# Side chains at a nanobody interface with PTPN20

The target is human tyrosine-protein phosphatase non-receptor type 20 (PTPN20).

Target sequence: IMQEFMALELKNLPGEFNSGNQPSNREKNRYRDILPYDSTRVPLGKSKDYINASYIRIVNCGEEYFYIATQGPLLSTIDDFWQMVLENNSNVIAMITREIEGGIIKCYHYWPISLKKPLELKHFRVFLENYQILQYFIIRMFQVVEKSTGTSHSVKQLQFTKWPDHGTPASADSFIKYIRYARKSHLTGPMVVHCSAGIGRTGVFLCVDVVFCAIVKNCSFNIMDIVAQMREQRSGMVQTKEQYHFCYDIVLEV

Starting nanobody (VHH), numbered sequentially along the chain: QVQLQESGGGLVQPGGSLRLSCAASGFTFSDYAMSWVRQAPGEGREWVSSISSSGGSTYYADSVKGRFTIARDNVKNTLYLLMDSLKSDDTAVYYCAKYGLHLEYGDYSPLEGYFDYWGQGTQVTVSS

Co-folded model of the target and the binder:
Amino acid sequence: IMQEFMALELKNLPGEFNSGNQPSNREKNRYRDILPYDSTRVPLGKSKDYINASYIRIVNCGEEYFYIATQGPLLSTIDDFWQMVLENNSNVIAMITREIEGGIIKCYHYWPISLKKPLELKHFRVFLENYQILQYFIIRMFQVVEKSTGTSHSVKQLQFTKWPDHGTPASADSFIKYIRYARKSHLTGPMVVHCSAGIGRTGVFLCVDVVFCAIVKNCSFNIMDIVAQMREQRSGMVQTKEQYHFCYDIVLEV
Amino acid sequence: QVQLQESGGGLVQPGGSLRLSCAASGFTFSDYAMSWVRQAPGEGREWVSSISSSGGSTYYADSVKGRFTIARDNVKNTLYLLMDSLKSDDTAVYYCAKYGLHLEYGDYSPLEGYFDYWGQGTQVTVSS
Repeated sequence: IMQEFMALELKNLPGEFNSGNQPSNREKNRYRDILPYDSTRVPLGKSKDYINASYIRIVNCGEEYFYIATQGPLLSTIDDFWQMVLENNSNVIAMITREIEGGIIKCYHYWPISLKKPLELKHFRVFLENYQILQYFIIRMFQVVEKSTGTSHSVKQLQFTKWPDHGTPASADSFIKYIRYARKSHLTGPMVVHCSAGIGRTGVFLCVDVVFCAIVKNCSFNIMDIVAQMREQRSGMVQTKEQYHFCYDIVLEV
Repeated sequence: QVQLQESGGGLVQPGGSLRLSCAASGFTFSDYAMSWVRQAPGEGREWVSSISSSGGSTYYADSVKGRFTIARDNVKNTLYLLMDSLKSDDTAVYYCAKYGLHLEYGDYSPLEGYFDYWGQGTQVTVSS
């Protein structure tokens, strides 16, 4: 396991980060050193405007699993985030962080706070229709309305609330239940998955979701290969050796 | 030059109340989230509370939730911490801290790395 992680760390990938490094886009990045590759970044609208987000396509046993891996939205990028979700027809957002963990801002509160007052954005109105607070995660149902057309989209957000401030969960059980629920909830478009930077916990989620799908289909899988595919499409996916080891730990529990 | 000046600390009996203030200057206060962080003698720094730039979202450590209230006045450029039901465990130096922009990512970064400026601190002592 450790030698696999070191091999992944030593692999040189020839991607470029020009769009994220443009002066006009620096304020759109939560972390200045965590950027999407130019070739896989998610474009916004016809102008192909910038958001810190990457398309991830993982192939295993002839099946393709499609995701958007992204940072936790900033106050300044909330409109862009919802535009991305709608333009890609995504119906599931997996949020693998609390807004603040140990005093560290991980993600801005990008959704409406109450059932009574929608979130008013420049081009969209987001309604919280329903929510359910479970032991390990919160389920929120949103209706997103594009103001210019009146077109509406249903989006389910699943916020995992039990990831520890440091390291990985001691027990995989709660995270397993969360991932399975997210997969069951998926109907359209890529799953949008984020944590704070969109590489660590997000990478673990994607890896384990692909493995679970492979197990259900009685198909082989290789965790190192899955993580290698992700890293070609967003730099640094599955950030630490502890997170990499946790992917194996979860699989052994299933 | 960014300056953060805390005031309002002092000696108080258990169950008592204090209001801390932090006067901010040298930056556009309303653009930044702010925090209170405390440090007890011989211990590391402990995050207490944070407030969004607009004041619309507030966050609290479990140890103070329900007893402390964070607030800000963006006209007066002042951050507040209203402390009620004080306990001996609340004895610490309390710092006003400003969140930075353009951070470097790191799961291993200490809390201090997420703040670009700190005040000098104000002492709160809770004793019978």

All structures and effects described here are computed predictions, and none has been confirmed by experiment.

## CDR3 against the target's G103–I105 loop

The first mutant combines S57R in CDR2 with Y99E in CDR3, and predicted affinity falls sharply. Binder S57 has no lasting contact to lose, but binder Y99 hydrogen-bonds to the backbone of target G103 and lies against G103 and I105. The mutant cannot be placed reliably on the target. Putting a charge where a ring covers an isoleucine is a plausible cost, though the two substitutions are not separated.

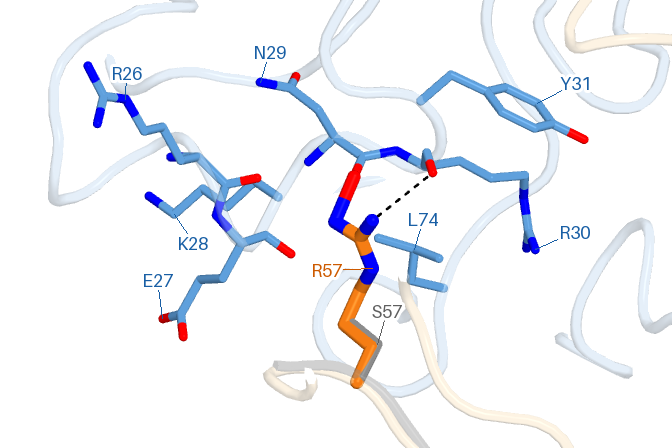
S57R with the earlier binder overlaid on the new pose, showing the old side chain in gray, the new one in orange, and target R26–Y31 and L74 in blue. These views use one predicted model apiece and draw its polar contacts as dashes; a bond that most other predictions lack is treated as absent in the text.

Y114F, also made in the starting sequence, gives a far poorer predicted binder. The binder's tyrosine rests against target I104, whereas the phenylalanine version has no dependable binding mode. Only the hydroxyl is removed, which suggests that it matters, perhaps to the shape of CDR3. The I104 contact does not explain the loss.

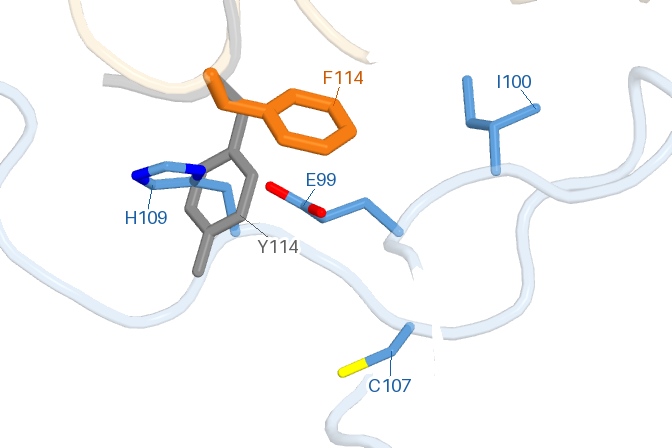
Y114F with the earlier binder overlaid on the new pose, beside target E99, I100, C107 and H109.

Pairing Y99E with H102T in CDR3 is predicted to diminish binding greatly. Besides removing the ring that meets target I105, it shortens a histidine that lies against target R26 and hydrogen-bonds through its backbone to target R32. Threonine could keep that backbone bond in principle, but the modelled complex is too uncertain to tell. The starting design remains the parent sequence.

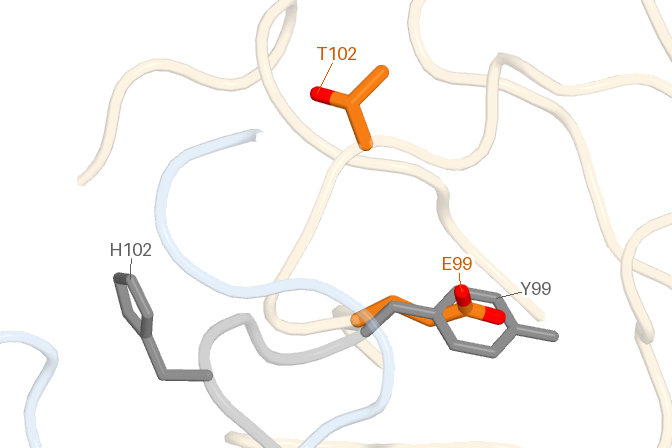
H102T and Y99E with the earlier binder overlaid on the new pose and no target residue near enough to draw.

## CDR2 and the middle of CDR3

With S53Y in CDR2 and D107E in CDR3, predicted affinity rises substantially. Binder S53 only grazes target L75, while the tyrosine lies against target L75 and Y108 and hydrogen-bonds to the latter. Its nonpolar ring and polar tip suit that mixed surface. Binder D107 skims target Q239 and T240, and the longer glutamate settles against T240.

Nearby, binder H102 gains a hydrogen bond to the target N29 backbone, binder E104 meets target D33, and binder L103 leaves target Y31. Both substitutions enter the parent sequence.

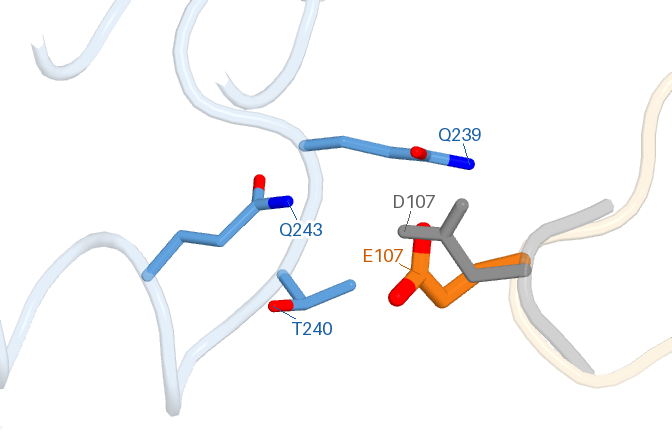
D107E beside target Q239, T240 and Q243.

The mutant carrying Y53S, Y99E and E107Y is a much poorer predicted binder. It removes the rings that meet target L75, Y108 and I105, and puts a bulky one where glutamate meets target T240. No trustworthy pose emerges, and the loss cannot be assigned to any single substitution.

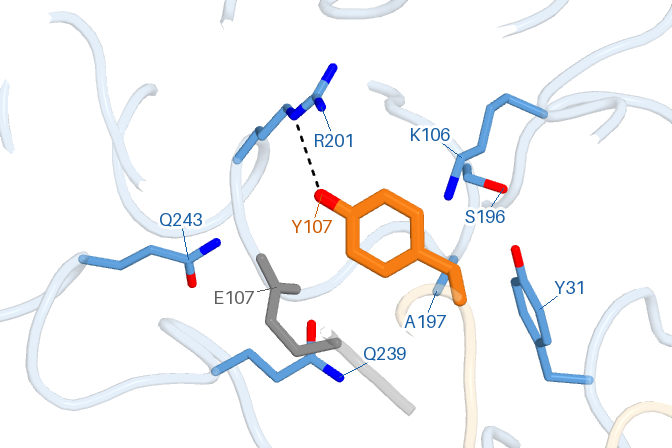
E107Y with the earlier binder overlaid on the new pose, among target residues including Y31, R201, Q239 and Q243.

When L101S and G106A are made together in CDR3, predicted affinity decreases steeply. Neither original residue touches the target consistently, and the mutant's placement is uncertain, so contacts offer no explanation. Losing a leucine's bulk or a glycine's flexibility may alter the loop's conformation.

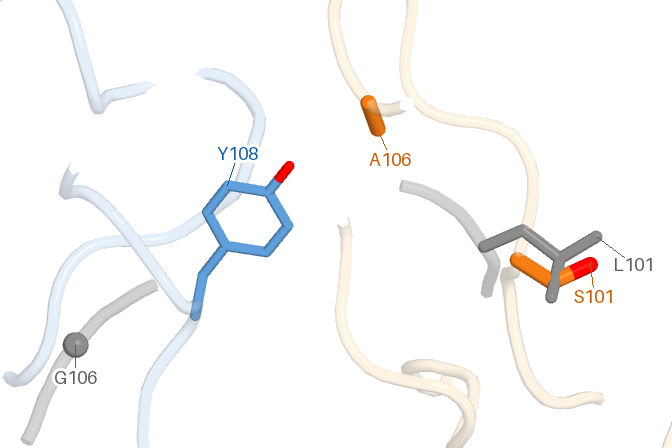
G106A and L101S with the earlier binder overlaid on the new pose, near target Y108.

E107D alone, which restores the starting aspartate, is predicted to diminish binding markedly. The shorter side chain exchanges contact with target T240 for a hydrogen bond to target Q239. Binder H102 switches its hydrogen bond from the backbone of target N29 to that of R26, and binder E104 loses target D33. New contacts of binder D31 with target L75 and binder L103 with target Y31 do not compensate. Since the charge is unchanged, glutamate's extra reach probably matters, and the parent sequence keeps E107.

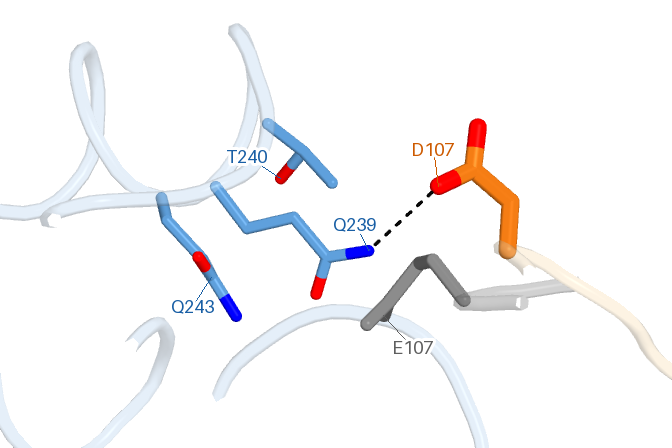
E107D beside target Q239, T240 and Q243.

S57Y in CDR2 is predicted to boost binding. The serine only brushes target E99 and H109, whereas tyrosine lies against target H109 and I113. A large ring can cover histidine and isoleucine surfaces that serine hardly reaches, which likely accounts for the gain. Y57 joins the parent sequence.

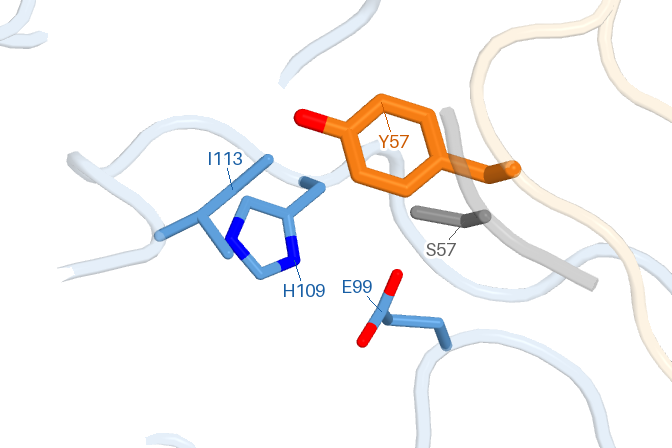
S57Y beside target E99, H109 and I113.

## CDR3 from position 99 to 106

Predicted affinity falls a long way with H102E and Y105W. In the parent sequence, binder H102 lies against target E27 and bonds to the N29 backbone. Binder Y105 sits among target Y31, I34, A197, I199 and Q239, hydrogen-bonding to Q239 and, through its own backbone, to D33. The mutant has no well-defined position on the target. Glutamate may be repelled by target E27, and tryptophan may overfill the tyrosine's pocket, but neither is tested alone.

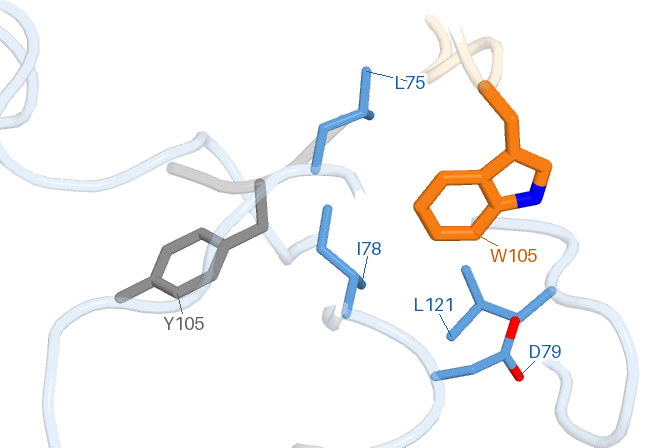
Y105W with the earlier binder overlaid on the new pose, near target L75, I78, D79 and L121.

Combining Y99E, L101S and G106A yields a poorer predicted binder, which is not kept. Binder E99 loses the tyrosine's bond to target G103 and its contact with I105, and only grazes target Y108. Binder positions 101 and 106 still make no lasting contact. Binder W47 loses target G102 and binder H102 loses target E27, while binder L103 gains target Y31 and binder Y114 bonds to the target I105 backbone.

These substitutions earlier appear in mutants with no reliable pose, yet here a pose survives. The binder's added CDR2 tyrosines may help hold it in place.

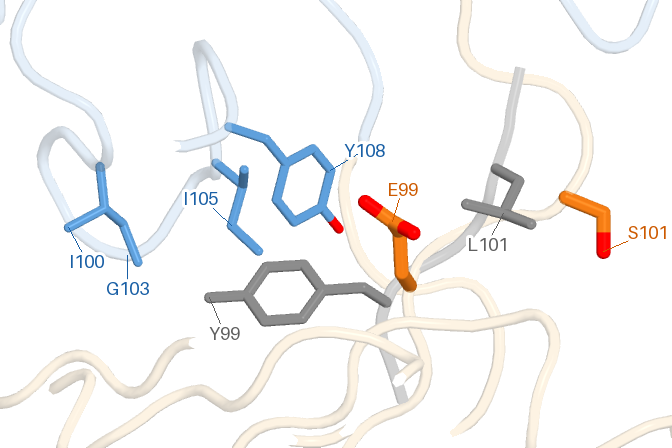
Y99E and L101S with target I100, G103, I105 and Y108.

## CDR1, CDR2 and the contacts around target Q239

With G56D in CDR2, predicted affinity increases slightly. Neither glycine nor aspartate makes a persistent target contact, so the contacts leave this small gain unexplained. D56 is carried into the parent sequence.

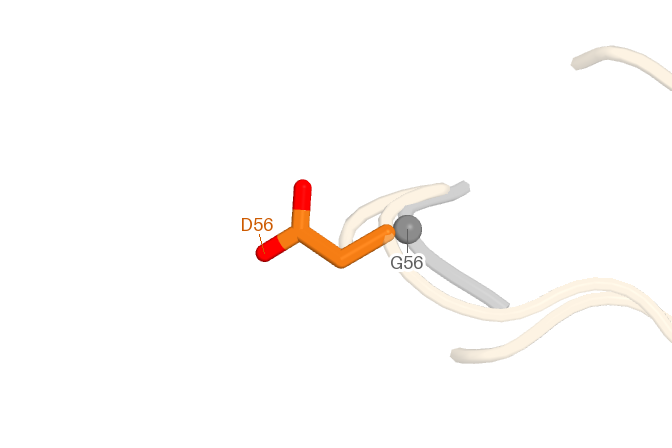
G56D, with no target residue near enough to draw.

D31R in CDR1 together with E107D leaves predicted affinity about level. Binder position 31 has no stable contact with either charge, and D107 gives up the glutamate's light touch on target Q239, T240 and Q243. Binder H102 moves from target E27 and N29 to lie against and hydrogen-bond with R26. Binder L103 gains target Y31, and binder Y108 loses target H166. These exchanges may roughly cancel, and the parent sequence stands.

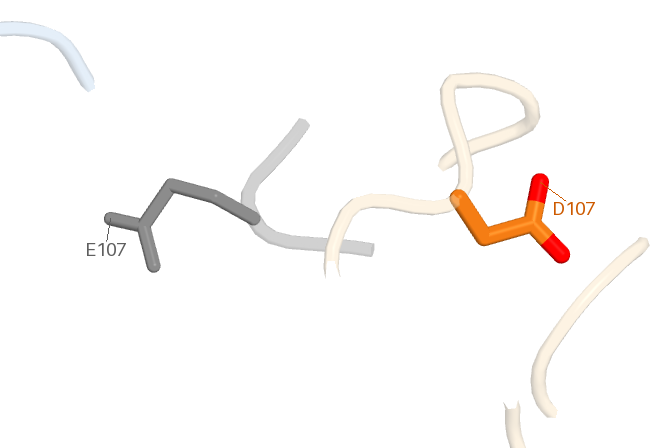
E107D with the earlier binder overlaid on the new pose and no target residue within drawing range.

Y105L, E107H and Y114I together make a far poorer predicted binder, with no credible placement on the target. Leucine lacks the ring and hydroxyl that binder Y105 brings to the pocket by target Y31 and Q239. Histidine replaces the acid near target T240, and isoleucine replaces the ring against target I104. Any of these could contribute, and binder position 114 is already sensitive to a smaller change.

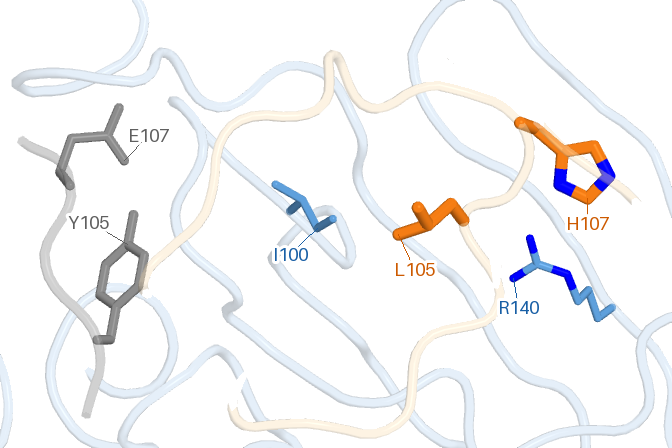
Y105L and E107H with the earlier binder overlaid on the new pose, near target I100 and R140.

Under the reversions Y53S and E107D, predicted binding is essentially unchanged. Serine keeps only a glancing contact with target L75, where tyrosine covers target L75 and Y108, and D107 has no lasting partner. Binder H102 trades its bond to the target N29 backbone for contact and a backbone bond with R26, and binder Y108 leaves target H166. Y53 therefore seems dispensable in this combination, although the parent sequence retains both it and E107.

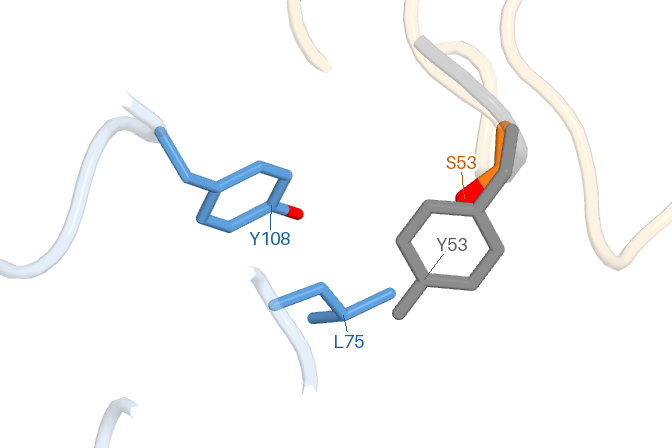
Y53S beside target L75 and Y108.

When E107D is made alone in this parent sequence, predicted affinity decreases, so E107 stays. Aspartate rests against target T240, which the glutamate here only skims, and binder L103 gains target Y31. However, binder H102 loses its bond to target N29, and binder Y108 loses target H166. Glutamate may thus act through the arrangement of CDR3 more than through direct contact. The paired E107D mutants lose those same contacts without a clear penalty, so this explanation is incomplete.

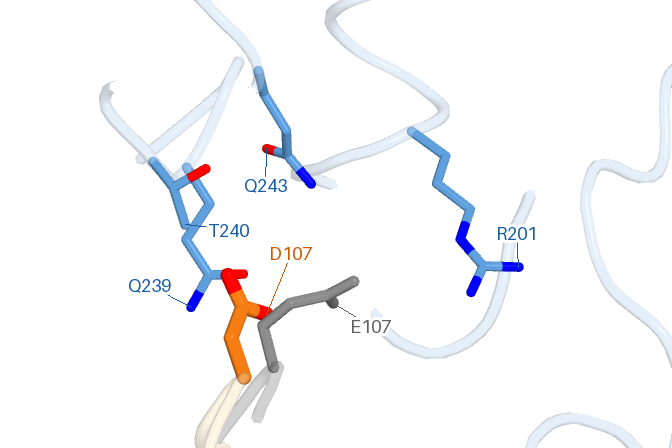
E107D with target R201, Q239, T240 and Q243.

## The interface as a whole

The best design carries S53Y, G56D, S57Y and D107E. It is a far better predicted binder than the starting nanobody, and its interface is modelled with confidence.

Final sequence: QVQLQESGGGLVQPGGSLRLSCAASGFTFSDYAMSWVRQAPGEGREWVSSISYSGDYTYYADSVKGRFTIARDNVKNTLYLLMDSLKSDDTAVYYCAKYGLHLEYGEYSPLEGYFDYWGQGTQVTVSS

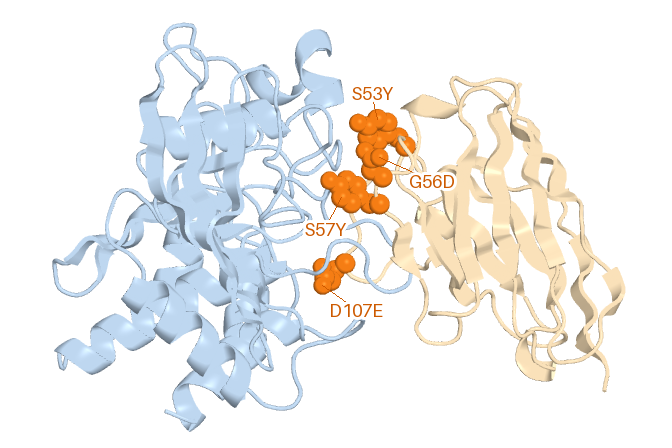
The final complex, with the target in pale blue, the binder in pale orange, and the side chains changed by S53Y, G56D, S57Y and D107E as orange spheres.

The predictions favor a CDR3 that places Y105 in the pocket formed by target Y31, I34, A197, I199 and Q239, with binder H102, L103 and E104 running along target E27, N29, R32 and D33. Binder W47, Y59, Y99, L111 and Y114 surround the target's E99–I105 loop. Tyrosine is strongly preferred to phenylalanine at binder position 114, while support for keeping Y99, H102 and Y105 comes from their contacts and from combined substitutions.

In CDR2, the predictions favor tyrosine at 57 against target H109 and I113. Tyrosine at 53 fits target L75 and Y108, though its separate benefit is unproven, and aspartate at 56 helps slightly. At binder position 107, glutamate is favored over aspartate whenever that is the only difference.

The changes to avoid, on these predictions, are those that replace the CDR3 tyrosines at 99, 105 or 114. Pairing L101S with G106A is also disfavored, even though neither position steadily touches the target.